The target was a nucleoside 2-deoxyribosyltransferase from the Parcubacteria group: MTYDYFVASRFRNKDFILPFVKQLREKGKTVYCFLETEPSQQYVGGLDADAEESMKQFEAITDYRNDPRVREIFETDMTALHASDTLVLLLPAGRSSHVEAGVAYGLDKKLVLVGEQKETESLYLIFNEVYNTADEFFNSI

The starting binder was a nanobody (VHH) of 113 residues: QVQLQESGGGLVQPGGSLRLSCAASGTGVTFYLLGWYRQAPGKERELVASIYISGWTKYAESVEGRFTISRDNVKNTLYLQMNSLKPEDTAMYYCRDVVRDSWGQGTQVTVSS

Predicted complex (target, then binder):
């Protein structure tokens, strides 16, 4: 089976991401979550890591283009994105997740935005559906 | 439905070579991440090599330089070329569709004098 949803956000948002993923699965959906993958657990500290400290250590990798740890995270995320029907971007989100949304748009995937948008961004027109809260999203599905 | 069928296992002397094949099929199915795994008696199943949709490959340290994973996207066939085989490579080898978590039946590789 492939993924119904690819959940995109930032590592520092994990306390919002994890309940969101759990609720999707309780509704019978298959979900890819970058926080749960073997590369994330192996190289970034996994679900139990201090999110801010883990991301600072990851962001300090200088020769990232030749680092096999970084390559594996990238390949794992991109492979799962290809294997997913819908990308959900959970705000607040960072640079990587916005790049993933752009790739999903280029792959003709369905895109959903969840969270409060405080500033206008023209590229957010890539999202087919927009919800201010997780509850509004879950009521729609 | 995904179907995986391994072949090419057998008995080989140390230093020998084998080529494993895995026919991967399914109606309208794209295979995104395929891998070879192995399980020796009394041990847990372990990753041997993976090949991602991009063509990027990953190997277990114990086989790097000796084994080569490849795929034929037209035939949907996954290969493992195993060179310089050692007794510790003896195991049941499994093909896996990693995204779908589907496994083949396995093919036995035995490296013995």
């Amino acid at each position: 089976m492939t993924y119904d949803y690819f959940v995109a956000s930032r590592f520092r948002n994990k306390d919002f991401i994890l309940p969101f993923v759990k609720q999707l699965r309780e509704k019978g959906k298959t979900v890819y979550c970058f926080l749960e993958t073997e590369p994330s657990q192996q190289y970034v500290g996994g679900l139990d890591a201090d999110a801010e400290e883990s991301m600072k250590q990851f962001e300090a990798i200088t020769d990232y283009r030749n680092d096999p740890r970084v390559r594996e995270i990238f390949e794992t995320d991109m492979t799962a994105l290809h294997a997913s029907d819908t990308l959900v971007l959970l705000l607040p989100a960072g640079r990587s997740s916005h790049v993933e949304a752009g790739v999903a748009y280029g792959l003709d995937k369905k895109l959903v935005l969840v969270g409060e948008q405080k500033e206008t961004e023209s590229l957010y027109l890539i999202f087919n559906e927009v919800y201010n809260t997780a509850d509004e999203f879950f009521n729609s599905i | 439905q995904v179907q995986l069928q391994e072949s090419g296992g057998g008995l080989v002397q140390p230093g020998g070579s084998l080529r494993l094949s895995c026919a991967a099929s399914g109606t309208g199915v794209t295979f995104y991440l395929l891998g070879w795994y192995r399980q020796a008696p009394g041990k847990e199943r372990e990753l041997v090599a993976s090949i991602y949709i991009s063509g990027w490959t990953k190997y277990a340290e114990s086989v790097e330089g000796r084994f080569t994973i490849s795929r034929d996207n037209v035939k949907n066939t996954l290969y493992l070329q195993m060179n310089s085989l050692k007794p510790e490579d003896t195991a049941m080898y499994y093909c896996r569709d990693v995204v779908r978590d589907s496994w083949g039946q396995g093919t036995q590789v035995t490296v013995s004098s």

The site lay mainly on a helical stretch of the target from R71 to A83, with the N-terminal loop alongside. The nanobody's CDR2 ran along this stretch, CDR1 met its far end, and CDR3 reached the loop. Residues are numbered sequentially along each chain, without an antibody numbering scheme.

All structures were predicted, and every verdict on binding was computed from them rather than measured. Each design was made from the running best, initially the starting nanobody, and compared with it.

## Design 1: W56→K

In a word, the prediction for W56→K was worse, and by a wide margin. The CDR2 tryptophan had rested against target R71, E72 and E75, whereas the variant could not be placed reliably. Lysine might seem a natural partner for glutamates, but a broad ring covering their side chains apparently mattered more than a complementary charge.

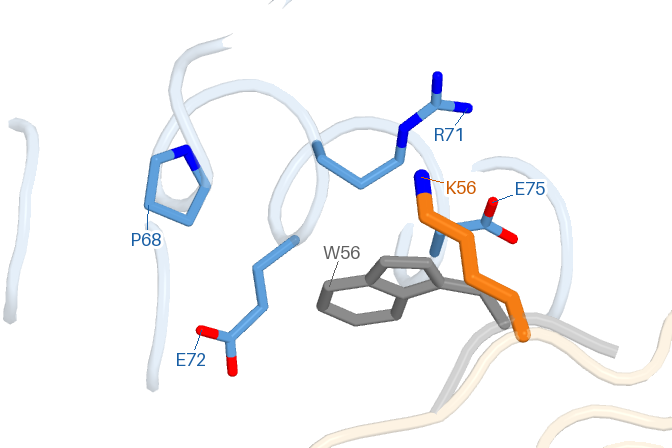
W56→K laid onto the earlier pose, with the old side chain gray, the new one orange, and target P68, R71, E72 and E75 blue. Only one of the repeated predictions is pictured each time, with dashes for its possible hydrogen bonds; the text counts only contacts that most of the models share.

## Design 2: S54→A and K58→Y

The variant with S54→A and K58→Y was predicted to associate far less readily than the running best. In CDR2, S54 had hydrogen-bonded to target E75, and K58 had formed a salt bridge with target E72. The mutations removed both the serine hydroxyl and the positive charge, and no dependable complex emerged. Either loss could have been responsible.

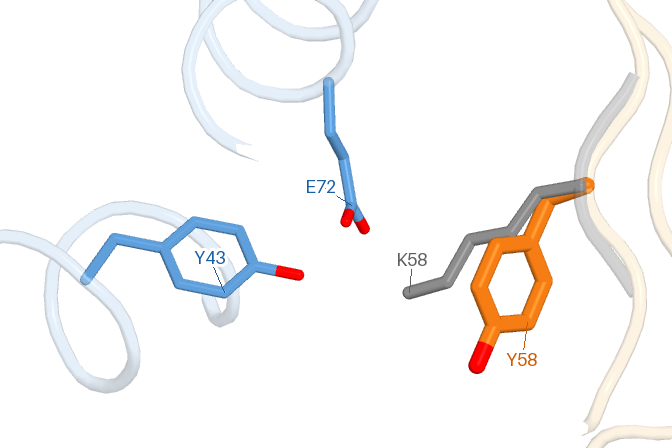
K58→Y laid onto the earlier pose, near target Y43 and E72.

## Design 3: W56→Q and V99→Y

Together, W56→Q and V99→Y seemed to diminish predicted affinity sharply. Glutamine replaced the ring that had covered target R71, E72 and E75, while a bulky tyrosine replaced the CDR3 valine beside target Y3. The binder's placement became uncertain. Design 1 suggested that losing the tryptophan could suffice, so little could be concluded about tyrosine.

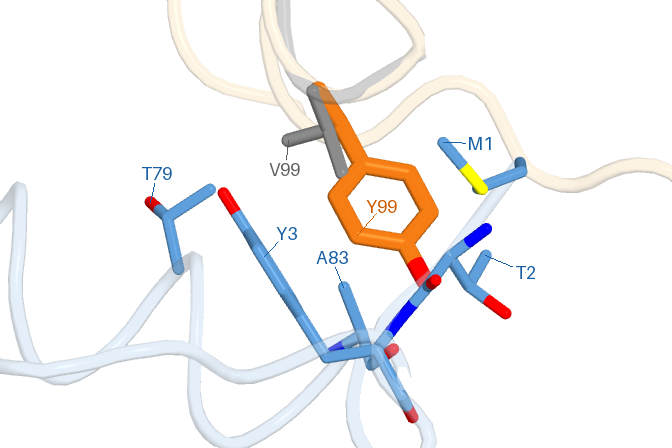
V99→Y laid onto the earlier pose, among target M1, T2, Y3, T79 and A83.

## Design 4: Y52→K

Y52→K appeared to hurt modelled binding badly. The CDR2 tyrosine had lain against target E75, and with lysine there was no convincing binding mode. As at binder position 56, an acidic neighbour seemed better served by a flat aromatic surface than by a flexible, charged chain.

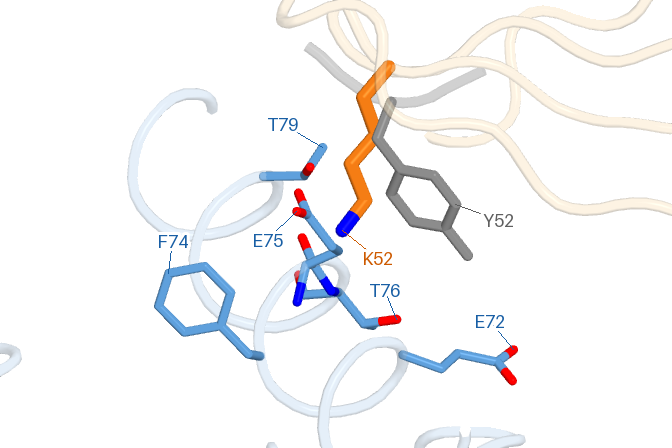
Y52→K laid onto the earlier pose, near target E72, F74, E75, T76 and T79.

## Design 5: Y52→F and I53→F

Bearing Y52→F and I53→F, the binder was predicted to bind more strongly, and it became the running best. F52 kept the contact with target E75 and added T76. Its CDR2 neighbour F53 leaned on target T79 and H82, as isoleucine had, and gained a backbone hydrogen bond to T79. The phenyl rings may have seated the loop more closely on the helix, although their contributions could not be separated.

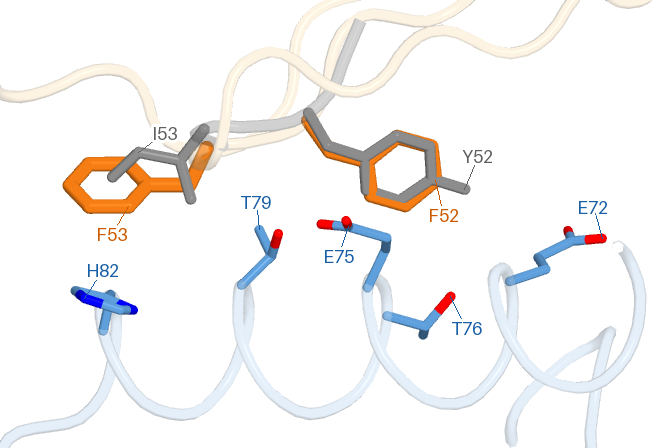
Y52→F and I53→F with target E72, E75, T76, T79 and H82.

## Design 6: Y32→H

The computed verdict on Y32→H was, in short, far worse. This CDR1 tyrosine had packed against target H82 and A83, but the histidine variant found no trustworthy orientation. Histidine is smaller and more polar, and probably covered this end of the site less well despite being aromatic.

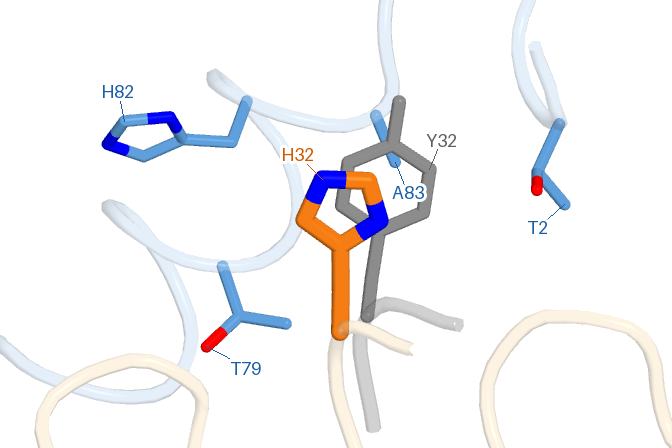
Y32→H with target T2, T79, H82 and A83.

## Design 7: S54→T and K58→S

With S54→T and K58→S, the nanobody was expected to associate much less readily than the running best. Threonine retained a hydroxyl that might have bonded to target E75, but serine could not reproduce lysine's salt bridge to target E72. The missing charge was the likelier cause, although a paired change without a reliable structure could not establish this.

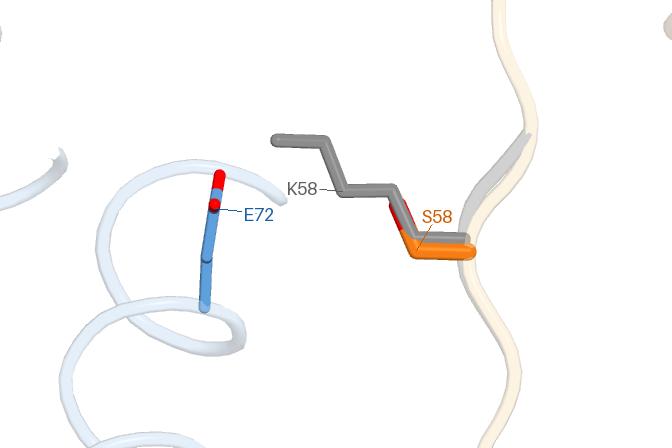
K58→S laid onto the earlier pose, opposite target E72.

## Design 8: F53→H and V99→E

F53→H with V99→E seemed to reduce computed affinity greatly. The original side chains had offered nonpolar surfaces, F53 to target T79 and H82, and V99 to target Y3. Both replacements were more polar, and the complex was no longer well defined. The cost of stripping water from either may have contributed.

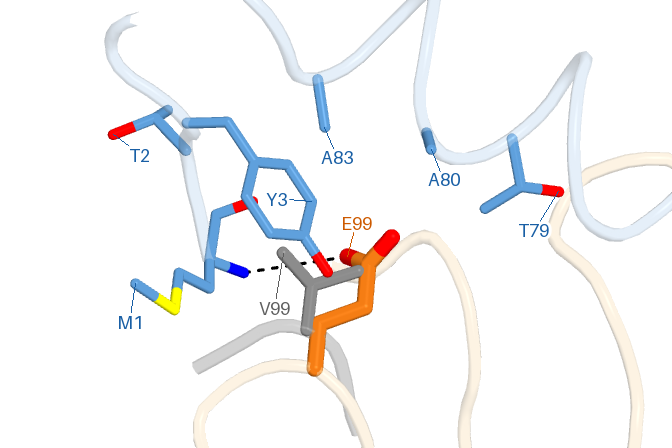
V99→E with target M1, T2, Y3, T79, A80 and A83.

## Design 9: F52→Y and F53→L

The pair F52→Y and F53→L appeared to hurt predicted binding. The restored tyrosine still met target E75 but lost T76. Leucine kept target H82 but gave up both the packing and the backbone hydrogen bond at T79. The gains of design 5 thus disappeared, suggesting that a close fit to these threonines mattered.

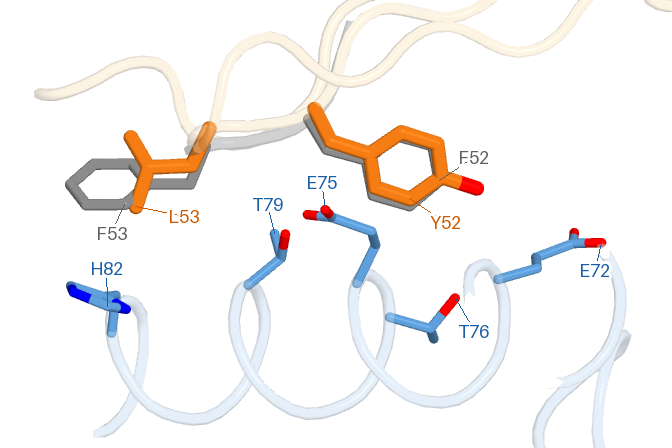
F52→Y and F53→L with target E72, E75, T76, T79 and H82.

## Design 10: W56→K

Carrying W56→K, now alongside F52 and F53, the binder was modelled as binding far less strongly. Removing the indole from target R71, E72 and E75 again left no credible arrangement. The improved packing nearby apparently could not compensate.

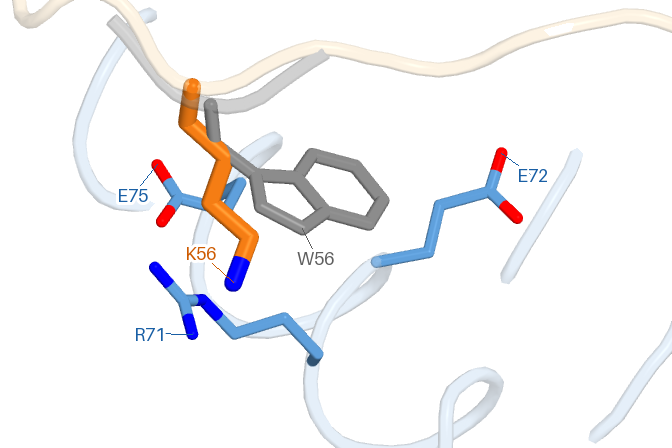
W56→K laid onto the earlier pose, beside target R71, E72 and E75.

## Design 11: F53→S

Put briefly, F53→S was predicted to be much worse. Phenylalanine had spanned target T79 and H82, and the serine variant could not be positioned with confidence. Serine has the same backbone groups available for hydrogen bonding, so the result pointed to a need for nonpolar bulk, perhaps to hold that backbone in place.

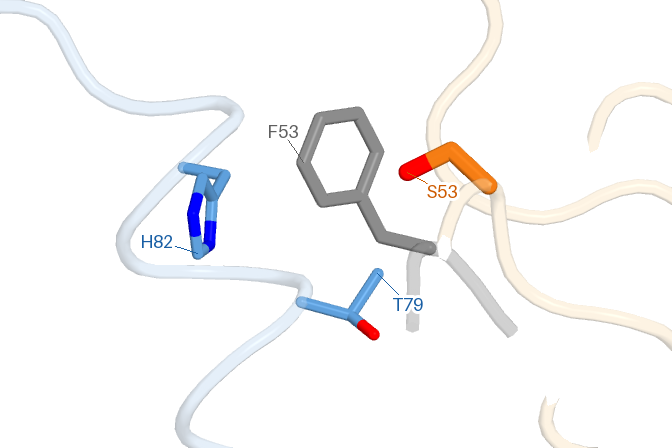
F53→S laid onto the earlier pose, beside target T79 and H82.

## Design 12: F52→P and K58→F

The variant combining F52→P and K58→F was computed to associate far less readily than the running best. Proline removed the ring that had met target E75 and T76 and may have distorted CDR2, while phenylalanine offered no charge to target E72. Either change could have explained the lack of a settled complex.

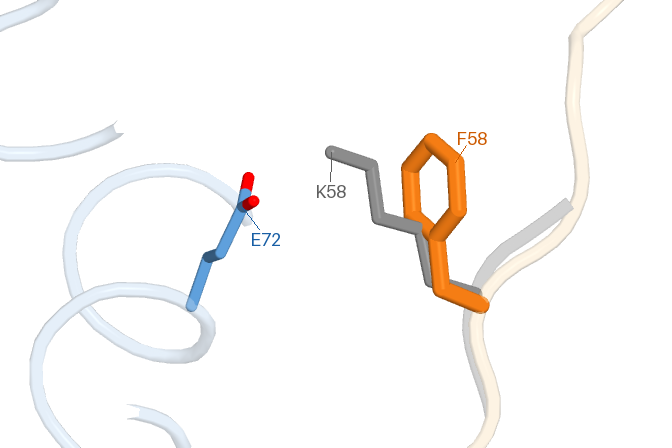
K58→F laid onto the earlier pose, opposite target E72.

## Design 13: V99→I

V99→I seemed to enhance predicted affinity and was carried forward. Valine had packed against target Y3, and isoleucine kept that contact while also reaching T2. The added carbon probably filled a little space beside the target's N-terminal loop while preserving the branched, nonpolar character of the position.

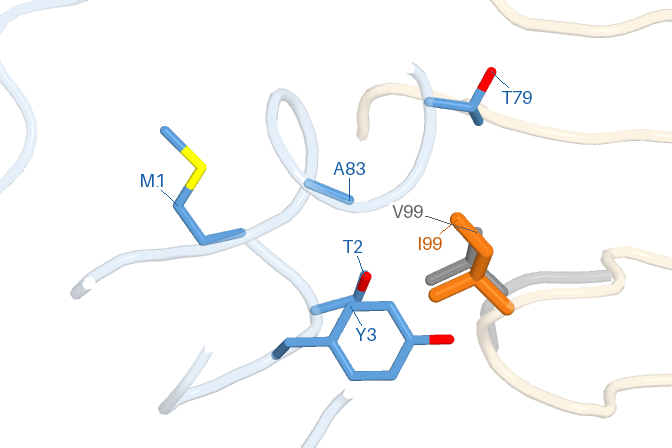
V99→I with target M1, T2, Y3, T79 and A83.

## Design 14: L33→A and I99→M

L33→A with I99→M appeared to hinder computed binding. In CDR1, residue 33 only grazed target T79, whether leucine or alanine. Methionine kept target Y3 but traded T2 for T79 and A80. These contacts did not clearly explain the decline, which might have reflected methionine's flexibility or lost support from leucine within the nanobody.

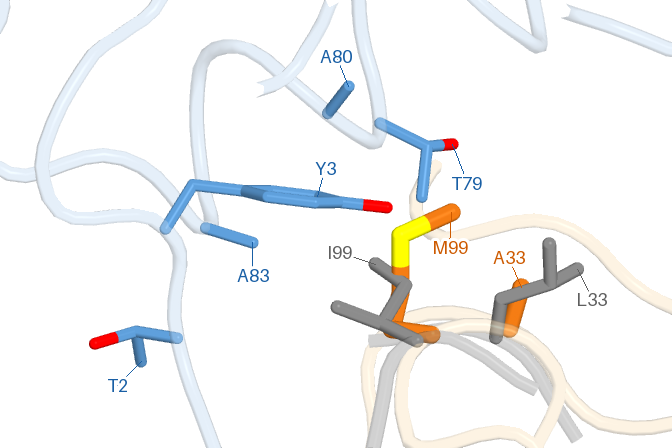
L33→A and I99→M with target T2, Y3, T79, A80 and A83.

## Design 15: S54→Y and I99→L

Bearing S54→Y and I99→L, the binder was expected to bind more strongly, and both mutations entered the running best. Position 54 exchanged its hydrogen bond to target E75 for one to H82, and the new ring packed against target F74, M78 and H82. Leucine, unlike the more closely fitted isoleucine, merely brushed target T2 and Y3, along with T79 and A83. Tyrosine's coverage of a hydrophobic patch was a plausible source of the gain, but neither mutation was tested alone.

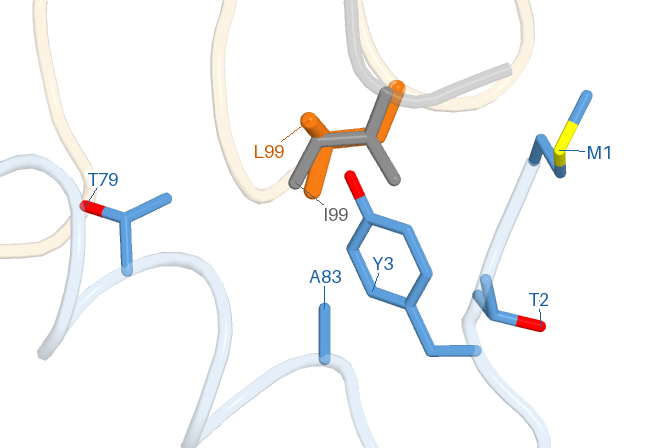
I99→L with target M1, T2, Y3, T79 and A83.

## Design 16: F52→P and L99→F

The prediction for F52→P with L99→F could be summed up as far worse. Proline again removed the ring facing target E75 and T76, while phenylalanine enlarged a side chain that had made only light contact. No reliable placement was found. Proline, shared with design 12, was the natural suspect, although crowding by phenylalanine remained possible.

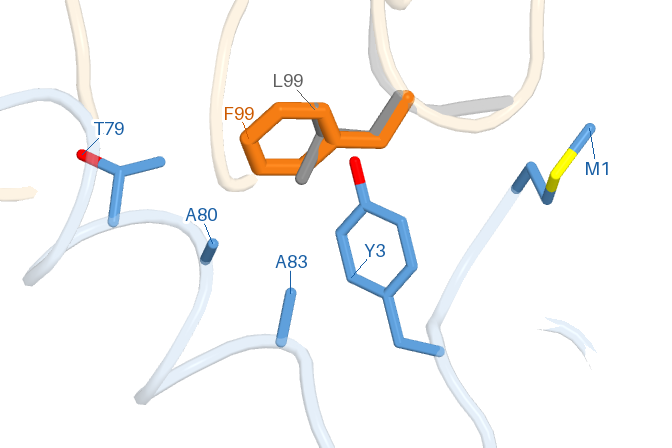
L99→F laid onto the earlier pose, among target M1, Y3, T79, A80 and A83.

## Design 17: K58→N

K58→N seemed to diminish modelled affinity severely. Asparagine, shorter and neutral, could not replace lysine's salt bridge to target E72, and the binding mode became uncertain. This single mutation supported the inference that losing K58 had also contributed to the declines in designs 2, 7 and 12.

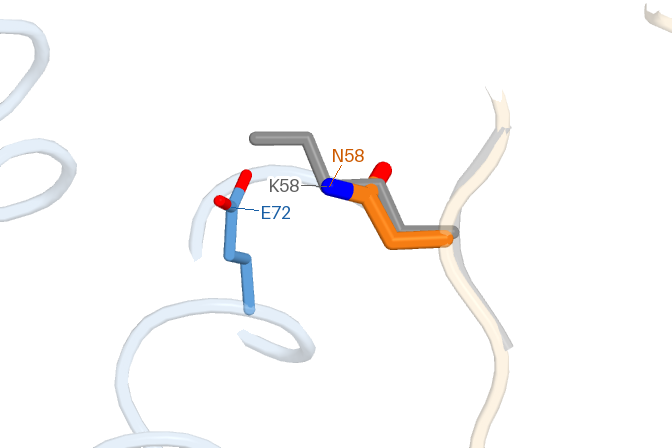
K58→N laid onto the earlier pose, opposite target E72.

## What the target wanted

The best design overall was design 15, which differed from the start by Y52→F, I53→F, S54→Y and V99→L: QVQLQESGGGLVQPGGSLRLSCAASGTGVTFYLLGWYRQAPGKERELVASIFFYGWTKYAESVEGRFTISRDNVKNTLYLQMNSLKPEDTAMYYCRDVLRDSWGQGTQVTVSS

Its predicted binding was far better than that of the starting nanobody, although confidence in the modelled interface was only moderate.

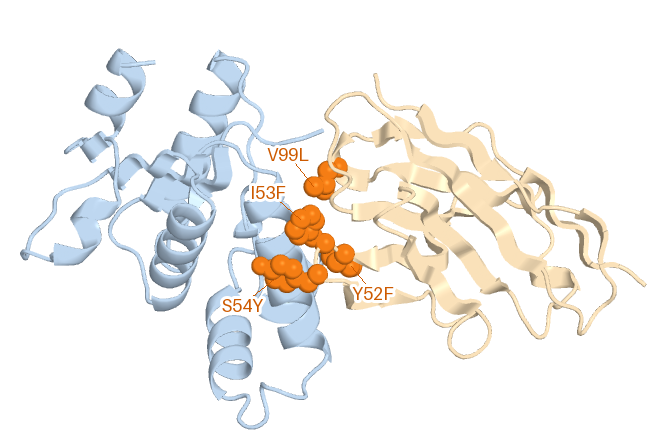
The final complex, with the target pale blue, the binder pale orange, and side chains that differ from the start as orange spheres.

The predictions favored a largely aromatic CDR2 laid along the target helix. Binder W56 covered target R71, E72 and E75; binder F52 met target E75 and T76; and binder F53 lay on target T79 and H82, with a backbone hydrogen bond to T79. Binder Y54 extended this surface to target F74, M78 and H82. At one end, the models preferred the long, positive K58 opposite target E72, and at the other, the CDR1 tyrosine Y32 against target H82 and A83. In CDR3, position 99 suited a medium-sized, branched, nonpolar side chain such as isoleucine or leucine, while R100 rested on target T2.

The predictions argued against exchanging the rings at binder positions 52 and 56 for lysine, however acidic their surroundings, against smaller polar residues at 32 and 53, and against removing the charge at 58. Proline at 52 and aromatic or acidic residues at 99 also looked unpromising, although they appeared only alongside other mutations.